The target is a STAS domain-containing protein from Planctomycetota, and the sequence used here may be just one domain of it.

Target sequence: MRISHEDHGVTSLVALAGDFLEESCEVFKKTVSERFESGIRNIVLDMTGVAVIDSVGLESLLWVNDESTRNSGRFKMVGIGGNVSEALNVTRLVRRFDLEESVESAARSLR

Starting design, an 83-residue minibinder: MEEKKKVPVNLEYVNEKGEKKKLNMIFNVTVDPEGEPVMGPFPVDGEKEKFSADKDKIAEEIKDEKIKKVLLKIAEEILKKLQ

Predicted complex (target, then binder):
């Protein structure tokens, strides 16, 4: 899985591409932690490039949500569809997350 | 140390909108110290994100019938793979 980020004020847009599996979760958490250490408070996670997620990947999303709240910030996800959307539904996690239709919508809501 | 197993789950279900959907997902199952397979993440009582693969427990804790049916099928697949 490839991870990139682009910071705008205290908000980081983090984009994922590839499979979000257990093997990727340590790097994902490290990337997010580094953003928080740099002064970021809000995370917008763009998952458009993610077609597959496993249960550890879902746990990592919960971790980011909790860490964002601990840092007095917000966590928003965009690009949720297909198998990832179904994974959130069957695990009863869809309501735990703040889902937006687009990066632009997510950014607007954080202003 | 706990044992972890990767359990592939492939199922069809009906979502809250009445649409037929497919799930293809790997569950990373942990066996607790008492030998009970725990699957997750499924939120229960805020802090609990994993359930045992116990059908009676799932039936008691999950009130949404459509989701309960999916969770019971997932638990069945997990138990089959662990034997």
């Amino acid at each position: 899985m490839r991870i990139s980020h682009e910071d705008h004020g205290v908000t980081s847009l983090v984009a994922l591409a590839g499979d979000f599996l257990e093997e990727s979760c340590e790097v994902f958490k490290k990337t997010v932690s580094e953003r928080f250490e740099s002064g970021i408070r809000n995370i917008v996670l763009d998952m458009t490039g993610v077609a597959v997620i496993d249960s550890v990947g879902l746990e990592s999303l919960l971790w980011v949500n909790d860490e964002s709240t601990r840092n007095s910030g917000r966590f928003k996800m965009v690009g949720i569809g297909g198998n990832v959307s179904e994974a959130l539904n069957v695990t009863r996690l869809v309501r735990r997350f703040d889902l937006e239709e687009s990066v632009e919508s997510a950014a607007r809501s954080l202003r | 140390m706990e044992e972890k197993k990767k359990v592939p789950v492939n199922l069809e279900y009906v979502n809250e909108k009445g649409e037929k959907k497919k799930l293809n997902m790997i569950f990373n199952v942990t066996v607790d110290p008492e030998g009970e397979p725990v699957m997750g993440p499924f939120p229960v009582d805020g802090e609990k994100e994993k359930f045992s693969a116990d059908k009676d427990k799932i039936a008691e804790e999950i009130k949404d019938e459509k989701i309960k049916k999916v969770l019971l099928k997932i638990a069945e697949e997990i138990l089959k793979k662990l034997q």

The site is mostly helical. It offers acidic side chains (Glu22, Glu23, Asp54, Glu59, Glu86), nonpolar ones (Val56, Leu58, Leu62, Ala87, Val90, Leu93) and a cluster of arginines (Arg92, Arg95, Arg96). Nothing here is measured: every structure and every effect on binding comes from computer prediction.

Each step makes one or more swaps in the best binder so far, called the incumbent, and is judged against it.

Step 1. Is any binding penalty predicted from p.Leu23Tyr/p.Ile26His/p.Glu49Tyr?

Result: Yes, a penalty, and the variant cannot be placed reliably on the target. In the starting binder, Leu23 rests on target Glu86, Ala87 and Val90, Ile26 hydrogen-bonds backbone to backbone with target Ser55, and Glu49 touches target Leu62. The bulkier rings may fit poorly, but no single swap can be blamed.

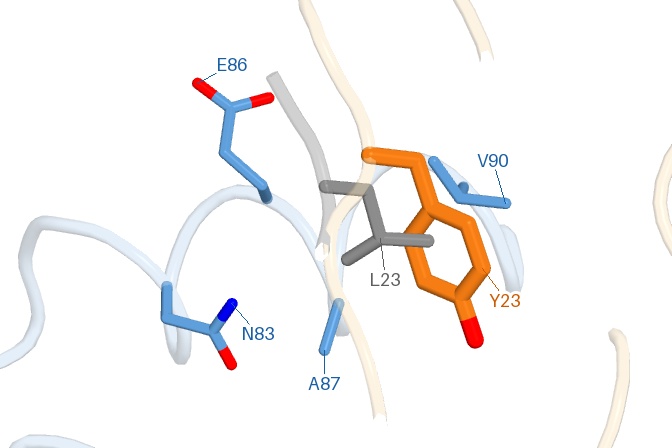
The p.Leu23Tyr swap near target Glu86, Ala87 and Val90, with the old side chain in gray, the new one in orange and target residues in blue. Only one of the repeated predictions is pictured each time, with dashes for its possible hydrogen bonds; some don't hold up in repeat predictions, and the text doesn't count them.

Step 2. What is the modelled binding outcome of p.Pro41Leu?

Result: A large reduction, with no trustworthy bound structure. The binder's Pro41 sits in a loop and nestles against target Ser55, Leu58, Glu59, Leu62 and Leu93. Leucine is also nonpolar, so the likely problem is losing proline's compact shape and its restraint on the backbone.

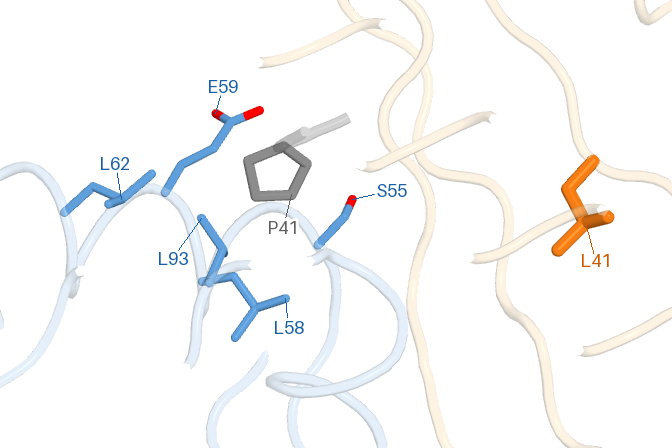
The p.Pro41Leu variant overlaid on the incumbent's pose, with target Ser55, Leu58, Glu59, Leu62 and Leu93.

Step 3. Is p.Lys6Arg/p.Met25Ile/p.Asn28Leu a neutral change as far as predicted binding goes?

Result: No, it is strongly detrimental, and the pose becomes uncertain. The binder's Lys6 forms salt bridges with target Glu22 and Glu23, Met25 lies against target Asp54, Ser55, Leu58 and Ala87, and Asn28 hydrogen-bonds to target Asp54 and Ser55. Arginine keeps the charge, so suspicion falls on the branched isoleucine and on leucine, whose side chain cannot hydrogen-bond.

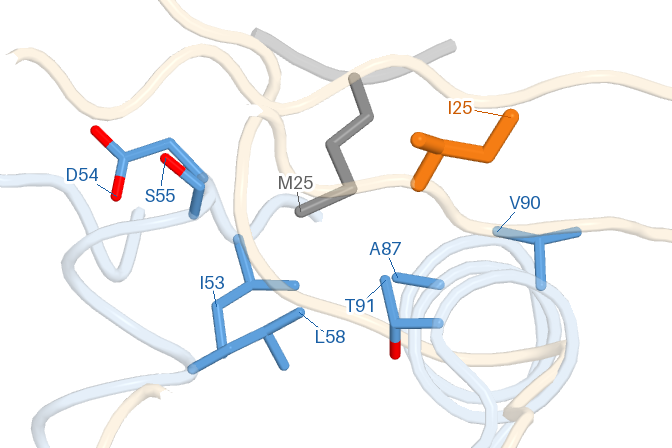
The p.Met25Ile swap overlaid on the incumbent's pose, near target Asp54, Ser55, Leu58 and Ala87.

Step 4. Should the p.Ile67Gln variant be considered a predicted downgrade from the incumbent?

Result: No, an upgrade, and it becomes the incumbent. Binder position 67, in the second helix, touches target Arg92 both before and after. That arginine loses contact with the binder's Pro43 and gains a salt bridge with its Asp64. A polar neighbor may help the charged side chain settle into this pairing.

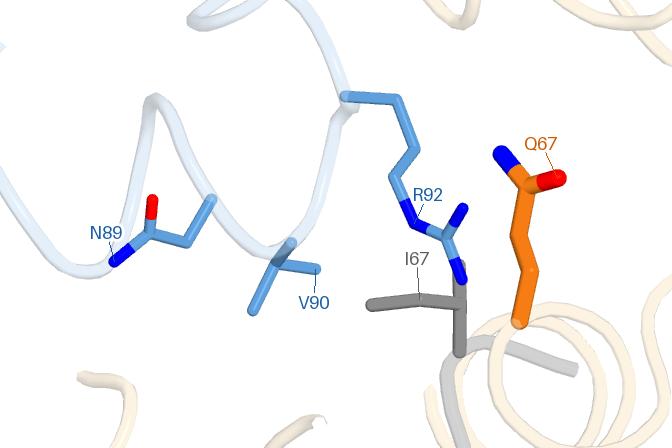
The p.Ile67Gln swap beside target Asn89, Val90 and Arg92.

Step 5. With Gln67 in place, is the binder expected to bind the target better with p.Pro41Leu?

Result: No, far worse, again without a dependable pose. The binder's Pro41 still lies against target Ser55, Leu58, Glu59 and Leu62 in the incumbent. The same result on a new background strengthens the inference that this spot needs proline's shape.

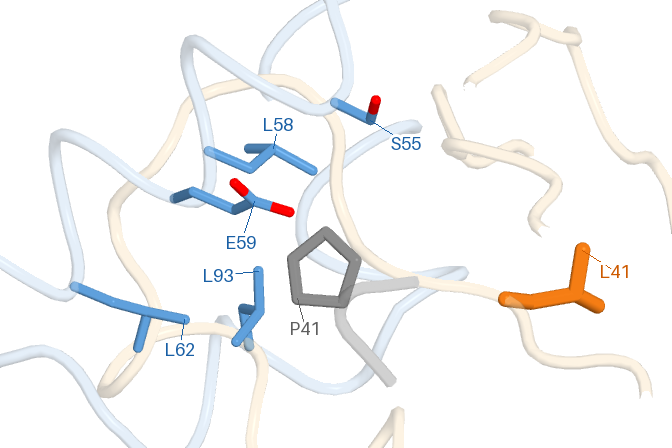
The p.Pro41Leu swap overlaid on the Gln67 design's pose, among target Ser55, Leu58, Glu59, Leu62 and Leu93.

Step 6. Is there a computed binding penalty from p.Tyr13Lys/p.Pro41Tyr/p.Gln67Ile?

Result: Yes, a heavy one, and no clear binding mode emerges. The binder gives up Tyr13, which hydrogen-bonds to target Glu86 and covers target Val90. It also trades its snug proline for a large aromatic and undoes step 4. Any of these could contribute.

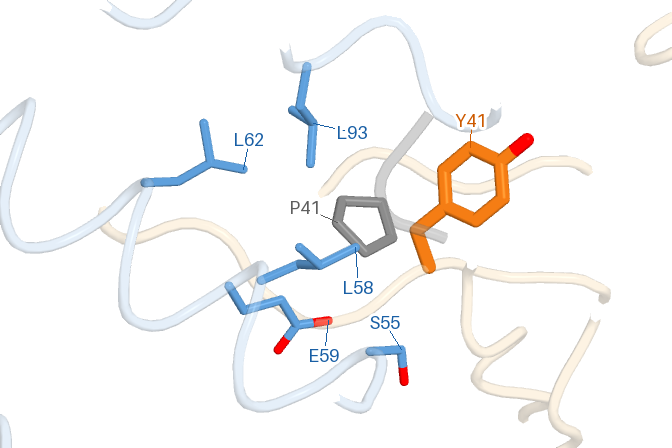
The p.Pro41Tyr swap superimposed on the incumbent's pose, with target Ser55, Leu58, Glu59, Leu62 and Leu93.

Step 7. What is the predicted binding outcome of p.Met25Gln/p.Asp64Gln?

Result: A large reduction, leaving the binder's placement unresolved. Glutamine is similar to methionine in length but brings a polar tip toward target Leu58 and Ala87. At binder position 64, it removes the charge that pairs with target Arg92. Both are plausible costs, and this step cannot separate them.

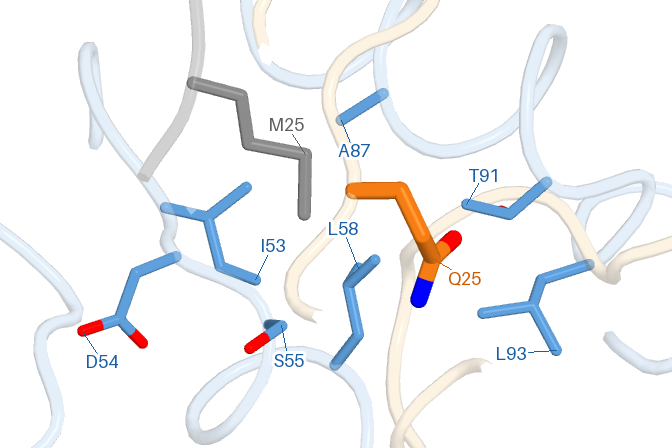
The p.Met25Gln swap overlaid on the incumbent's pose, near target Asp54, Ser55, Leu58 and Ala87.

Step 8. Is p.Tyr13Glu neutral for modelled binding?

Result: No, it is strongly detrimental, with no convincing complex. This single swap removes the binder's ring from target Val90 and puts a negative charge near target Glu86, the tyrosine's hydrogen-bond partner. Lost packing and charge repulsion probably act together.

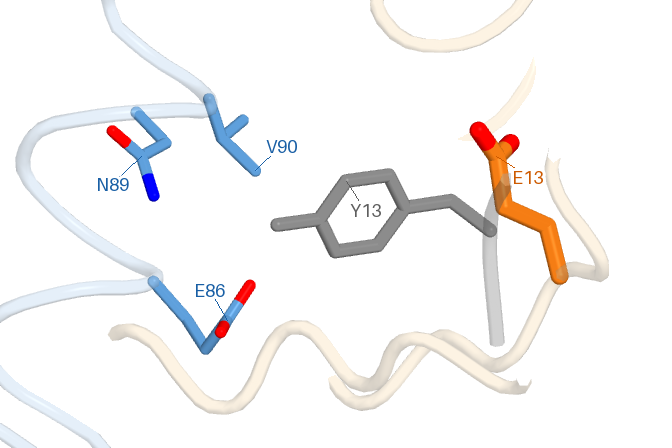
The p.Tyr13Glu variant superimposed on the incumbent's pose, beside target Glu86, Asn89 and Val90.

Step 9. Does the p.Glu16Asp/p.Ile26Leu variant count as a predicted downgrade?

Result: No, essentially a lateral move, so the incumbent stays. With the shorter acid, the salt bridge from binder loop position 16 moves from target Arg95 to Arg92. The binder's Leu26 loses isoleucine's contact with target Asp54 but keeps the backbone hydrogen bond to target Ser55, which may be what matters there.

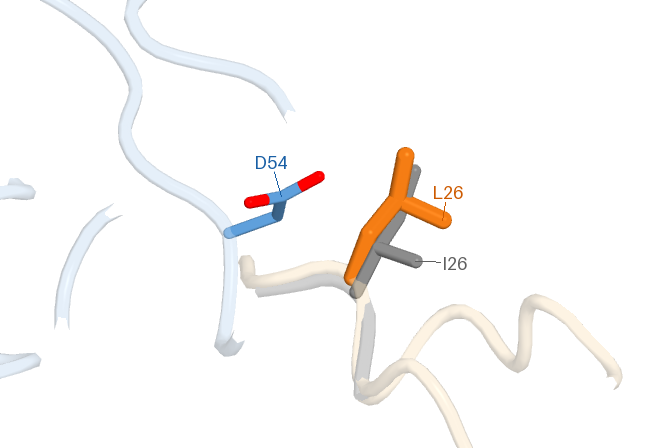
The p.Ile26Leu swap next to target Asp54.

Step 10. Is the binder predicted to bind the target better with p.Lys21Arg/p.Pro43Asp?

Result: Yes, far better, and both swaps are carried forward. The binder's Lys21 only touches target Glu86, whereas Arg21 adds a salt bridge. Its Pro43 touches target Leu93, whereas Asp43 also reaches target Arg92, forms a salt bridge with target Arg96 and hydrogen-bonds backbone to backbone with target Thr91. Replacing proline frees a backbone NH, which may enable that bond.

Target Arg96 also exchanges its salt bridge with the binder's Glu49 for a hydrogen bond to the backbone of the binder's Gly46. Neither swap is tested alone, so the credit belongs to the pair.

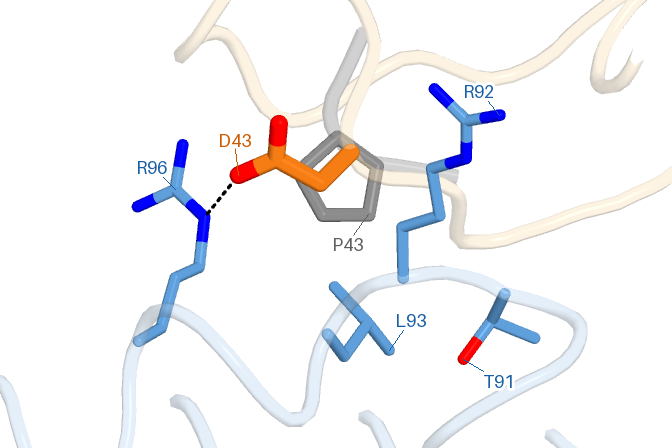
The p.Pro43Asp swap with target Thr91, Arg92, Leu93 and Arg96.

Step 11. Is any binding penalty expected from p.Leu11Met/p.Val31Ile/p.Lys48Ile?

Result: None; it is a bonus, and this variant takes over as incumbent. The binder's Ile48 keeps lysine's contact with target Leu62 and adds one with target Arg96. A nonpolar side chain plausibly suits the leucine and avoids a like charge near the arginine. Binder positions 11 and 31 make no lasting target contact, but they could contribute through the fold.

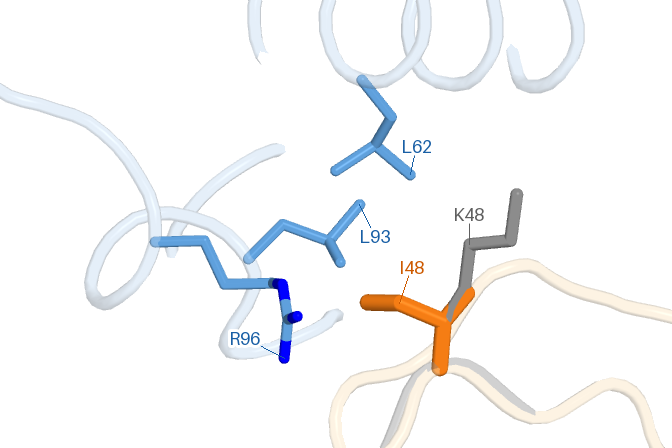
The p.Lys48Ile swap near target Leu62, Leu93 and Arg96.

Step 12. What is the computed binding outcome of p.Met25Glu/p.Gly46Gln?

Result: A large reduction, and the model finds no reliable pose. Glutamate at binder position 25 would bring a negative charge beside target Asp54 and the nonpolar Leu58. Losing the binder's flexible Gly46 may also distort the loop that bonds to target Arg96. Their shares of the loss are unknown.

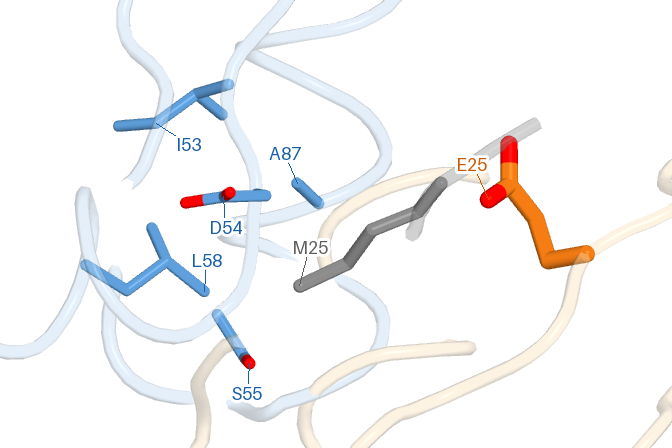
The p.Met25Glu swap overlaid on the incumbent's pose, near target Asp54, Ser55, Leu58 and Ala87.

Step 13. Is p.Tyr13His a neutral change for predicted binding?

Result: Yes, neutral, and the incumbent keeps its tyrosine. The binder's His13 likewise hydrogen-bonds to target Glu86 and rests on target Val90. Set beside the lysine and glutamate variants, this suggests that the position favors a ring able to donate a hydrogen bond.

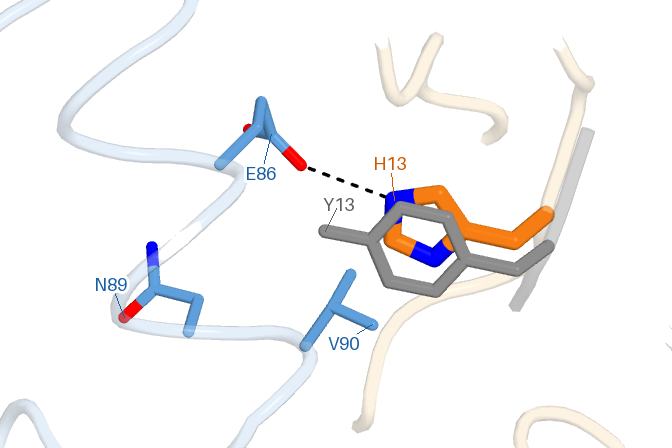
The p.Tyr13His swap beside target Glu86, Asn89 and Val90.

Step 14. Should the p.Lys6Arg variant be considered a downgrade in modelled binding?

Result: No, roughly a sideways move, and it is not adopted. The binder's Arg6 keeps the salt bridges to target Glu22 and Glu23 and adds one to target Asp54, while the binder's Met25 loses touch with that aspartate. Either positive side chain seems to serve, which points to the other swaps as the trouble in step 3.

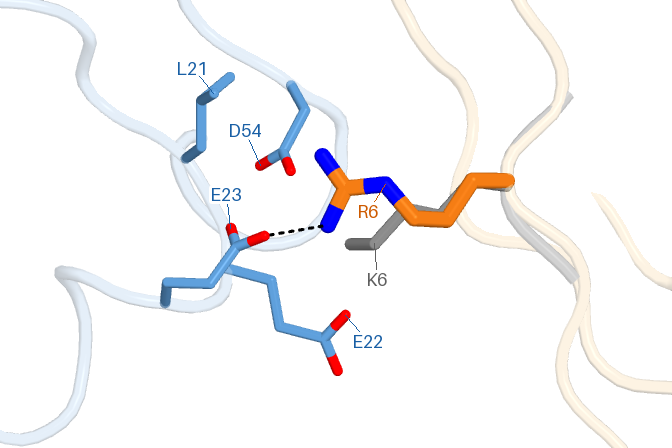
The p.Lys6Arg swap with target Glu22, Glu23 and Asp54.

Step 15. Is the binder expected to bind the target better with p.Phe42His?

Result: No, worse. Binder position 42, on the fourth strand, lies against target Thr91 with either ring, so the contacts do not explain the drop. The larger, more hydrophobic phenylalanine may simply fill the space better.

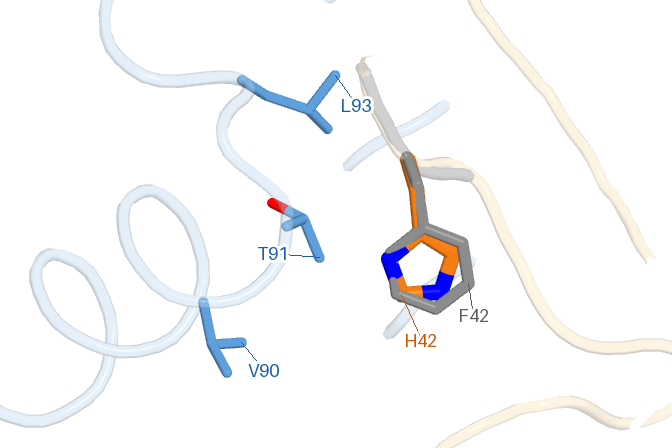
The p.Phe42His swap near target Val90, Thr91 and Leu93.

Step 16. Does the model show a binding penalty from p.Glu3Lys/p.Asp43Leu?

Result: None, and no bonus either, so the incumbent stands. Binder position 3 has no stable target contact with either residue. The binder's Leu43 loses the salt bridge to target Arg96, but it keeps the backbone bond to target Thr91 and lies against target Arg92, Leu93 and Arg95. The charge at position 43 thus looks dispensable, perhaps because packing compensates.

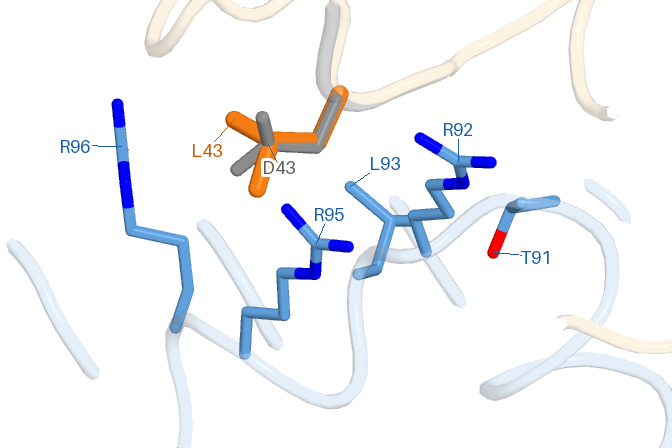
The p.Asp43Leu swap among target Thr91, Arg92, Leu93, Arg95 and Arg96.

Step 17. What binding outcome is predicted for p.Phe42Ile/p.Asp43Trp/p.Gln67Tyr?

Result: A large reduction. The binder's Ile42 only grazes target Thr91 and Leu93. Its Trp43 keeps the backbone bond to target Thr91, but target Arg96 loses both the salt bridge and the bond to the binder's Gly46. A new hydrogen bond from the binder's Tyr67 to the backbone of target Thr91 does not rescue the variant. Given step 15, losing phenylalanine is a likely contributor.

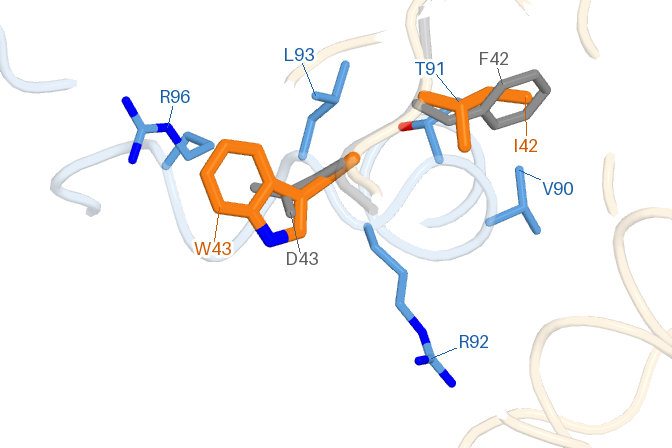
The p.Asp43Trp and p.Phe42Ile swaps with target Val90, Thr91, Arg92, Leu93 and Arg96.

Step 18. Is p.Asn24Lys neutral as far as computed binding goes?

Result: Yes, neutral, and the incumbent is unchanged. Both asparagine and lysine at binder position 24 merely brush target Asn83, so this side chain probably contributes little.

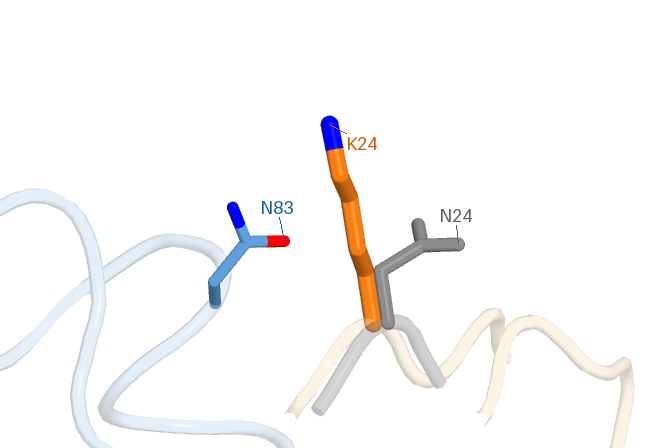
The p.Asn24Lys swap next to target Asn83.

Step 19. Is the p.Met25Thr/p.Phe42Ser/p.Asp43Tyr variant a predicted downgrade from the incumbent?

Result: Yes, a steep downgrade. The binder's Thr25 hydrogen-bonds to the backbone of target Ile53 but loses methionine's packing, including that on target Leu58 and Ala87. Its Ser42 still touches target Thr91. Its Tyr43 keeps the backbone bond and spreads over the target's arginines, but the salt bridge and Gly46's bond to target Arg96 disappear. Shrinking the nonpolar side chains at 25 and 42 is a plausible cause, though this step isolates neither.

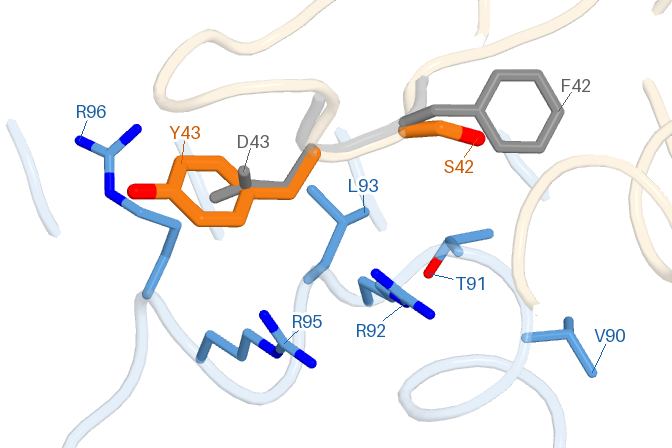
The p.Asp43Tyr and p.Phe42Ser swaps with target Thr91, Arg92, Leu93, Arg95 and Arg96.

The best design overall comes from step 11 and carries p.Leu11Met/p.Lys21Arg/p.Val31Ile/p.Pro43Asp/p.Lys48Ile/p.Ile67Gln. It is predicted to bind far better than the starting design, and its interface is modelled with confidence.

Final sequence: MEEKKKVPVNMEYVNEKGEKRKLNMIFNVTIDPEGEPVMGPFDVDGEIEKFSADKDKIAEEIKDEKQKKVLLKIAEEILKKLQ

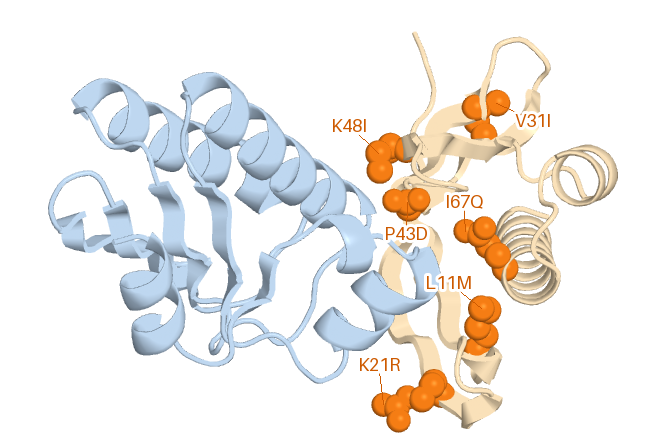
The whole final complex, with the target in pale blue, the binder in pale orange and side chains that differ from the start as orange spheres.

The predictions favor a binder that fits the target's nonpolar surface closely. That means Pro41 against target Leu58 and Leu62, Phe42 against target Thr91, and a hydrogen-bonding ring, tyrosine or histidine, at binder position 13 by target Glu86 and Val90. Methionine at binder position 25 also looks important, although it is only ever replaced alongside other swaps. Backbone hydrogen bonds tie binder position 26 to target Ser55 and position 43 to target Thr91. Aspartate or leucine serves at 43, and the final design's Asn28 adds hydrogen bonds to target Asp54 and Ser55.

Around this core, the predictions favor complementary chemistry. Positive side chains at binder positions 6, 21 and 50 meet the target's glutamates, acids at 16 and 64 meet its arginines, polar Gln67 sits by target Arg92, and nonpolar Ile48 lies between target Leu62 and Arg96. Of these, only Gln67 shows a gain on its own.

The predictions argue against replacing the binder's Pro41 or Phe42 and against an acid at position 13. Less directly, they discourage polar or branched side chains at 25 and bulky aromatics at 43. An extra salt bridge or hydrogen bond does not by itself guarantee better predicted binding, especially when it comes with a loss of close packing.